Scientist: The target is a type 1 glutamine amidotransferase-like domain-containing protein from Shewanella.

Target sequence: MQANHKLGQIILLSALDSPNVAIALQQHLRFSTTAPKVGYLASGHDAERQYFKATRGIYQSFGAQMQHYCELTQDYSDQAFDQLLECDAIHLAGGDTFAFLQGIIDRNVAPKLVEYYLQGGCLIGLSAGAMLLTDSIATAPLCGDNNTVGVTDLTALELYPNLYVPHVTEPSALVPVLTQWVNQQHPVIADMTVVLASDNDVIVYSHGQQQIYGQPLFWSATN

Starting binder: MKLDWDKYSDEQKEKILKYLEEEYKSRGLDTDDFDDEEILVLPLQMMYMAGLIDVDEDGNVIPK

Predicted structure:
């Protein structure tokens, strides 16, 4: 009767190298174990595992193990992906947001990620990975991504109930762009809040509540 | 605030990195990258910025 009320946790990161990220990860990588495991889901092919190794070092600074890597591109395997689902958290990497979504579609792993969250899993999204945790990656061009792979349905995982823009240095400068863009792009974000996050902003979302580190701007299109 | 890593001598940097390697080993964490200083500086900075450690002027790591 009570077992289904505990949802997982969402952590939205714009970058990995800022004071508020260090504080937030130190506070929120505590799961029910003294040595939590974090899986790594790459947005694309990680040659020589360069980004995986750098990311592993950061999580290990907080006492978390990162031993499992999965990519959605040429070296994908169902076994590697299923190993991520056994971890206490999964890190969704930065990179090309449209290619990342296309990979999720091609491998049909969105249902597995949603179920992981519904069963108490923690999903940590960095930049592109953060946008994938929202309703849509329609905001990705605002941080410089281009849809070169040609994804037509921009619906993402729909786990965090706002849209997200990482790497914002001056949130107020984007407000006119967002207003014009909504008016020109029809219904994608008409009733959605858009979070404009700097590299030092962190959002932790759990059980319908969010804890905020820094000062992201929450913008909404008005009726 | 970030730690001023470049102020330490090579000998002091080696001492700091050896402390980190021993800490990782004691927790069962991966140490394969400990021959690459460039990979390890950001993890060190994260521990410092999170208030998990301090590093004195002589390169001694002080757990907090």
């Amino acid at each position: 009767m009570q077992a289904n009320h505990k949802l997982g946790q969402i952590i939205l990161l714009s970058a990995l190298d800022s004071p508020n990220v260090a504080i937030a990860l130190q506070q929120h990588l505590r799961f029910s174990t003294t040595a939590p495991k974090v899986g790594y889901l790459a947005s694309g092919h990680d040659a020589e595992r360069q980004y995986f190794k750098a990311t592993r070092g950061i999580y290990q600074s907080f006492g978390a193990q990162m031993q499992h890597y999965c990519e959605l591109t040429q070296d994908y395997s169902d076994q590697a992906f299923d190993q991520l689902l056994e971890c206490d958290a999964i890190h969704l990497a930065g990179g090309d947001t449209f290619a990342f979504l296309q990979g999720i579609i091609d491998r049909n792993v969105a249902p597995k990620l949603v179920e992981y969250y519904l069963q108490g899993g923690c999903l940590i999204g960095l930049s592109a990975g953060a946008m994938l945790l929202t309703d849509s990656i329609a905001t990705a061009p605002l941080c410089g991504d281009n849809n070169t792979v040609g994804v037509t349905d921009l619906t993402a995982l729909e786990l965090y109930p706002n849209l997200y823009v990482p790497h914002v240095t001056e949130p107020s400068a984007l407000v006119p762009v967002l207003t014009q863009w909504v008016n020109q792009q029809h219904p994608v974000i008409a009733d959605m809040t858009v979070v404009l996050a700097s590299d030092n902003d962190v959002i932790v979302y759990s059980h319908g509540q969010q804890q905020i580190y820094g000062q992201p701007l929450f913008w909404s299109a008005t009726n | 605030m970030k730690l001023d890593w470049d102020k330490y001598s090579d000998e002091q940097k080696e001492k700091i990195l050896k402390y980190l390697e021993e800490e990782y080993k004691s927790r069962g964490l991966d140490t394969d990258d400990f021959d690459d200083e460039e990979i390890l500086v950001l993890p060190l900075q994260m521990m410092y910025m999170a208030g998990l450690i301090d590093v004195d002027e002589d390169g001694n790591v002080i757990p907090k």

Colleague: The structures and binding outcomes here are all predictions, with no experimental measurements behind them.

Scientist: True or false: the Y24F variant is predicted to bind less tightly than the starting design.

Colleague: False; it is predicted to bind more tightly and becomes the incumbent. In the binder's first helix, Y24 rests against target Q60 and hydrogen-bonds to the backbone of S61. Phenylalanine gives up that bond but lies against both residues. Elsewhere, binder K2 gains a salt bridge to target D17 and binder D33 meets target K53, so the benefit may not be purely local.

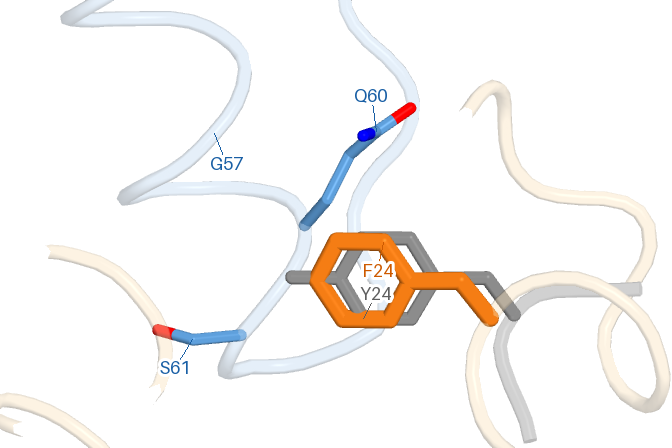
Y24F is shown near target G57, Q60 and S61, with the old side chain gray, the new one orange and target residues blue. Here and below, any dashes link polar atoms that lie close in one sampled model; a bond that most other predictions lack is treated as absent in the text.

Scientist: Where does L42A land relative to the incumbent?

Colleague: Above it in predicted binding, so it is carried forward. L42, in the binder's second helix, only grazes target I58, whereas alanine settles against it. The smaller side chain may let the helix sit closer.

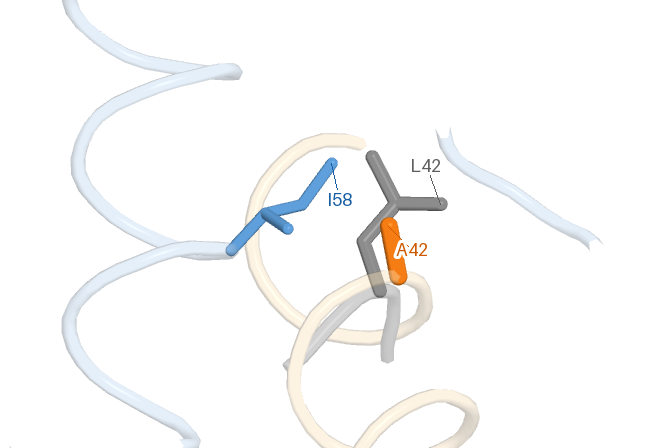
L42A is shown with target I58.

Scientist: Tell me what F24Y does to predicted affinity.

Colleague: It lowers it sharply. The restored tyrosine touches target Q60 but loses the ring's contact with S61, without recovering its hydrogen bond. Binder A42 also leaves target I58, though binder L52 gains target F62. A hydroxyl with no partner could be costly here.

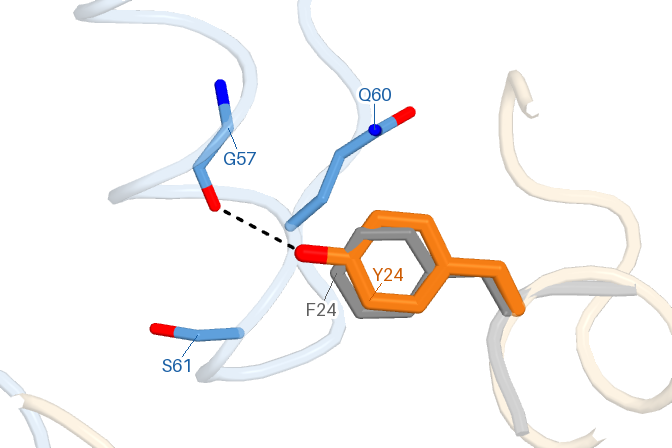
F24Y is shown with target G57, Q60 and S61.

Scientist: Does A50R render the binder less effective in the model?

Colleague: Yes, far less. A50, in the second helix, nestles against target A22 and Q26. With arginine, no reliable binding arrangement emerges. A long, charged side chain probably cannot fit where a methyl group does.

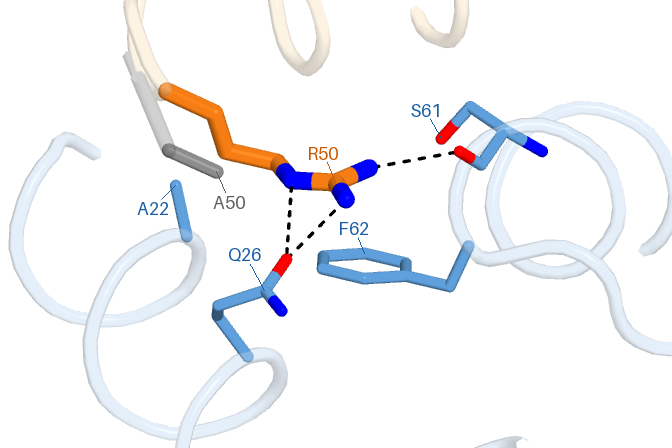
A50R is shown with target A22, Q26, S61 and F62.

Scientist: Tell me if M46L compromises predicted binding.

Colleague: Yes, severely. From the second helix, M46 reaches a hydrophobic patch of target L16, V21, A22, I58 and F62. The leucine variant cannot be placed with confidence. Leucine is also hydrophobic, so the patch may need methionine's flexible, unbranched reach.

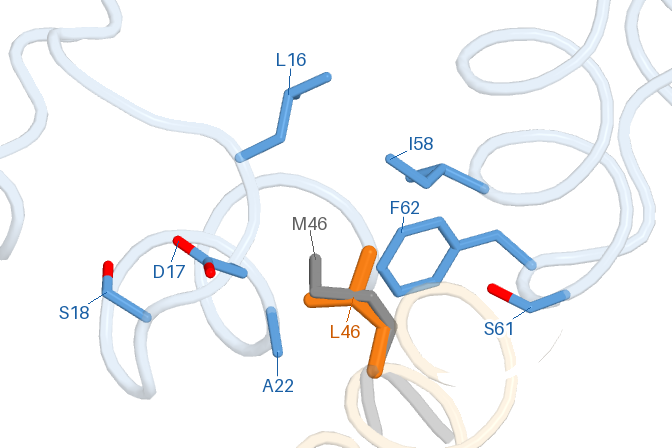
M46L is shown with target L16, D17, S18, A22, I58, S61 and F62.

Scientist: Assume F24I were introduced. Is binding predicted to drop?

Colleague: Yes, steeply. Isoleucine keeps target Q60 but loses S61. New contacts from binder R27 to target G63 and binder P43 to target I58 don't compensate. As with F24Y, losing S61 accompanies the decline, which suggests that reaching it matters.

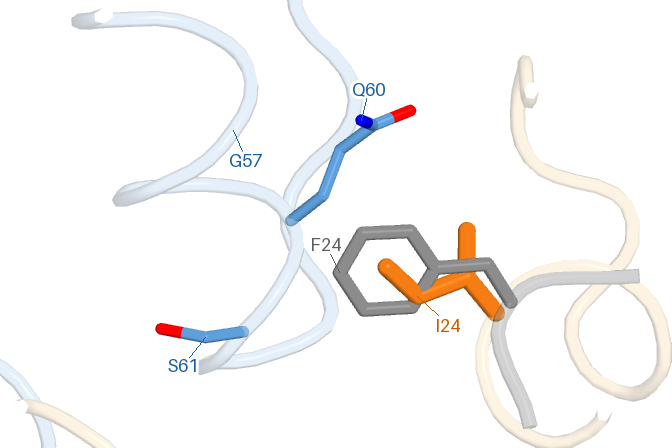
F24I is shown with target G57, Q60 and S61.

Scientist: True or false: F24Y+L29Q+P43A+M49Y is predicted to bind less tightly than the incumbent.

Colleague: False; predicted binding is tighter, and this becomes the incumbent. Y24 now regains its hydrogen bond to the target's S61 backbone. In the binder's loop, L29 lay against target Q60, G63 and Q65; glutamine keeps G63 and hydrogen-bonds to the backbones of Q60 and A64. In the second helix, P43 rested on target G57, while alanine only brushes G57 and S61. Y49 covers target S18 and P19, as methionine did.

Binder R27 also gains a hydrogen bond to the target's Q60 backbone, binder I39 meets target A54, and binder M46 meets target D17. Binder D30 loses its salt bridge to target R56, and binder A42 leaves target I58. No single replacement can take the credit, and F24Y, so harmful alone, evidently depends on its surroundings.

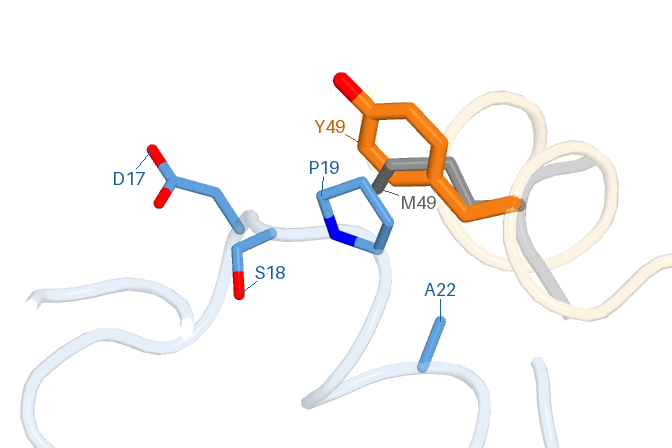
M49Y is shown with target D17, S18, P19 and A22.

Scientist: Where does M46Q land relative to the incumbent?

Colleague: Far below it in predicted binding. Glutamine hydrogen-bonds to target D17 and the L16 backbone and still touches I58 and F62, but loses V21 and A22. Those bonds probably cannot repay burying a polar amide in a hydrophobic patch.

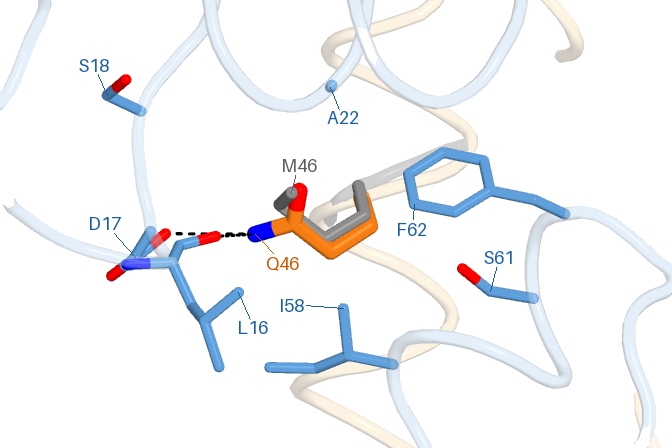
M46Q is shown with target L16, D17, S18, A22, I58, S61 and F62.

Scientist: Tell me what L52F does to predicted affinity.

Colleague: It lowers it. L52, in the loop after the second helix, touches target Q26. Phenylalanine keeps that and adds F62, while binder Y49 gains target A22. These added contacts don't explain the decline.

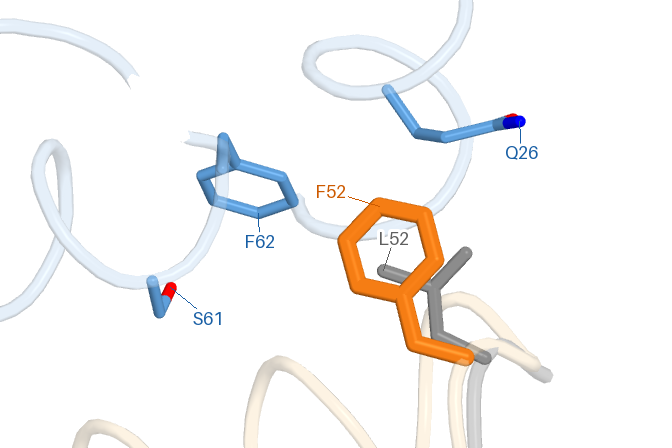
L52F is shown with target Q26, S61 and F62.

Scientist: Does Q29E+I39Y+A43L+Y49L make for a less effective binder in the model?

Colleague: Yes, much less, with no dependable bound structure. Glutamate cannot donate hydrogen bonds to the target's backbone as binder Q29's amide can. Tyrosine adds bulk where binder I39 meets target K53 and A54, as does leucine where binder A43 skims target G57 and S61. Y49L removes the ring over target S18 and P19. Any of these could contribute.

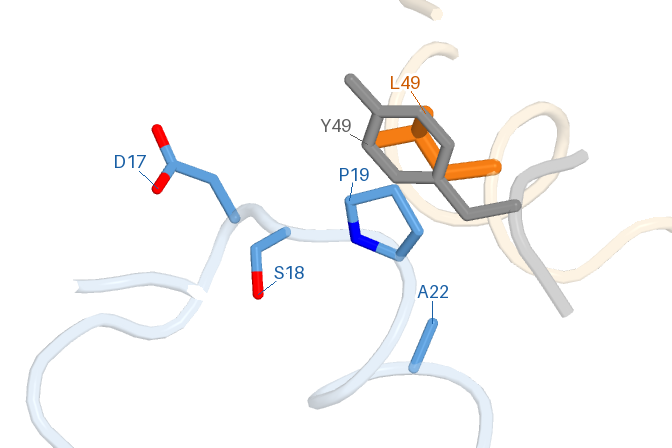
Y49L is shown with target D17, S18, P19 and A22.

Scientist: Tell me if R27Q+D30E+I39S+A50P compromises predicted binding.

Colleague: Yes, badly, and the model finds no convincing placement. In the incumbent, R27 hydrogen-bonds to the backbones of target Q60 and S61, D30 bonds to target Q60, and I39 leans on target K53 and A54. The replacements alter their reach or chemistry, and proline at binder position 50 could distort the helix beside target A22 and Q26. Their effects can't be separated.

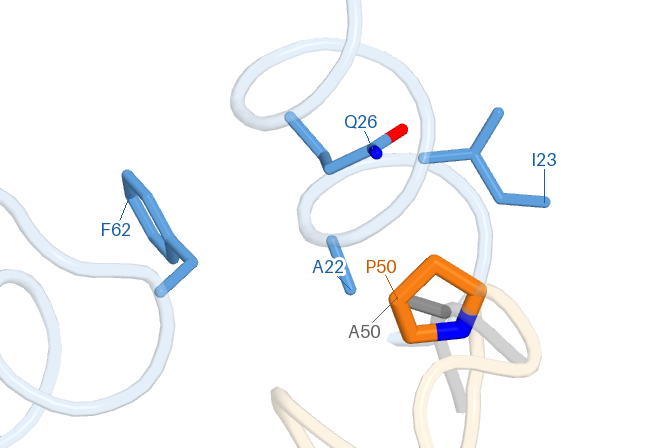
A50P is shown with target A22, I23, Q26 and F62.

Scientist: Assume Y49N were introduced. Is binding predicted to drop?

Colleague: Yes, greatly, and no trustworthy complex emerges. Small, polar asparagine probably cannot cover target S18 and P19 as tyrosine, or methionine before it, does.

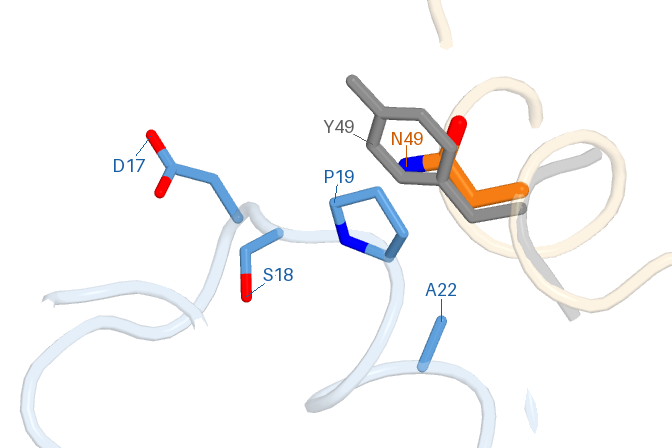
Y49N, laid onto the earlier design's pose, is shown with target D17, S18, P19 and A22.

Scientist: True or false: M47H is predicted to bind less tightly than the incumbent.

Colleague: True, far less tightly. Both side chains touch target S61 from the second helix, but binder M46 loses target D17 and binder A50 loses target Q26. The stiffer, more polar ring may nudge the helix out of place.

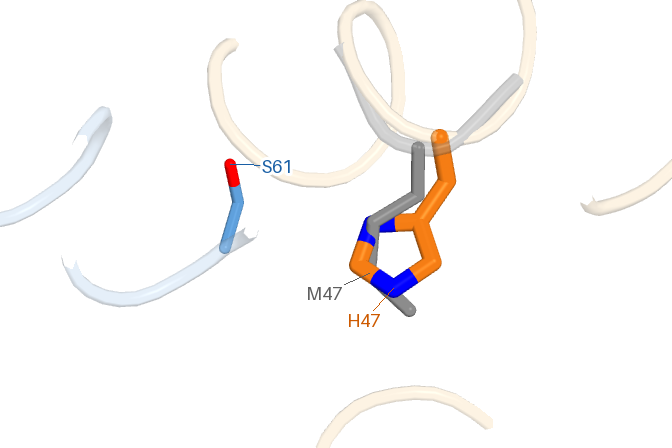
M47H is shown with target S61.

Scientist: Where does Y49I land relative to the incumbent?

Colleague: Far below it in predicted binding, with its placement uncertain. Hydrophobicity alone seems insufficient over target S18 and P19. Isoleucine, like asparagine, lacks the reach of tyrosine or methionine.

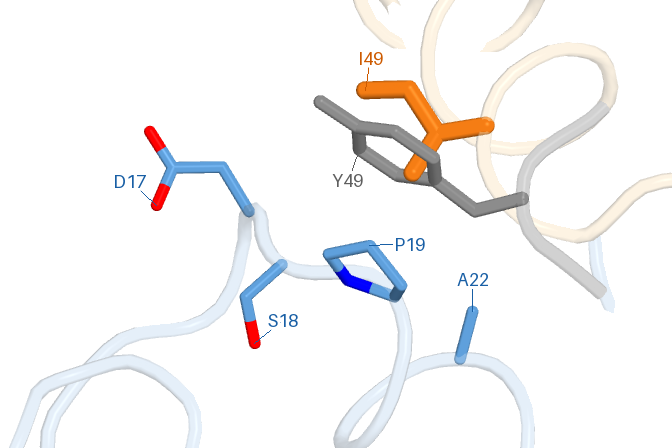
Y49I is shown with target D17, S18, P19 and A22.

Scientist: Tell me what Q12K+A43L+M46Q+Y49I does to predicted affinity.

Colleague: It lowers it drastically, leaving no credible docked arrangement. Binder Q12, in the first helix, has no lasting target contact, and A43 only skims target G57 and S61. M46Q and Y49I each do heavy damage alone, which could account for this without implicating the other replacements.

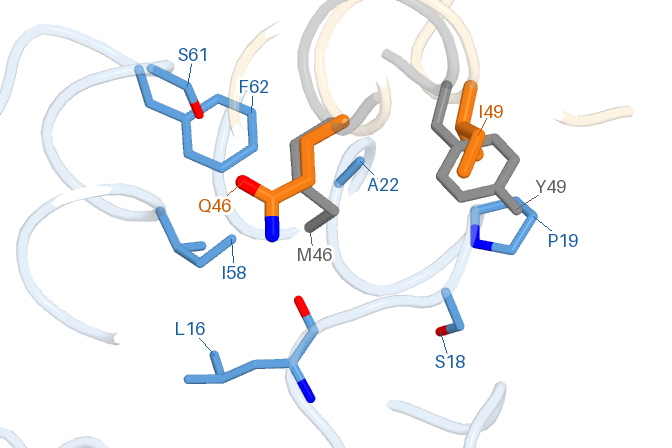
M46Q and Y49I, laid onto the earlier design's pose, are shown with target L16, S18, P19, A22, I58, S61 and F62.

Scientist: Which design is best overall?

Colleague: The incumbent, which differs from the start by L29Q+L42A+P43A+M49Y, with position 24 back to tyrosine. It is predicted to bind far better than the starting design, through a confidently modelled interface.

Final binder: MKLDWDKYSDEQKEKILKYLEEEYKSRGQDTDDFDDEEILVAALQMMYYAGLIDVDEDGNVIPK

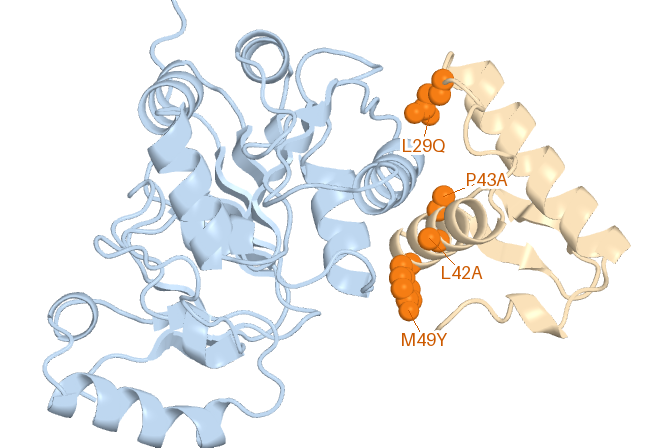
The final complex is shown with the target pale blue, the binder pale orange and side chains that differ from the start as orange spheres.

Scientist: What does this target want from a binder?

Colleague: The predictions favor a second helix with methionine at 46 in the target's hydrophobic patch around I58 and F62, and methionine at 47 against S61. They favor a long side chain such as tyrosine at 49 over target S18 and P19, and small alanines at 42 and 50. Binder I39 and L52 add contacts with target K53, A54 and Q26.

At binder position 24, they favor an aromatic ring that engages target S61, by contact or hydrogen bond. Nearby, the best design uses R27, Q29 and D30 to hydrogen-bond around target Q60, and D33 to pair with target R56, though none of these is tested alone.

They disfavor branched or polar replacements at 46, shorter side chains at 49, histidine at 47, isoleucine at 24, and added bulk at 50 or 52.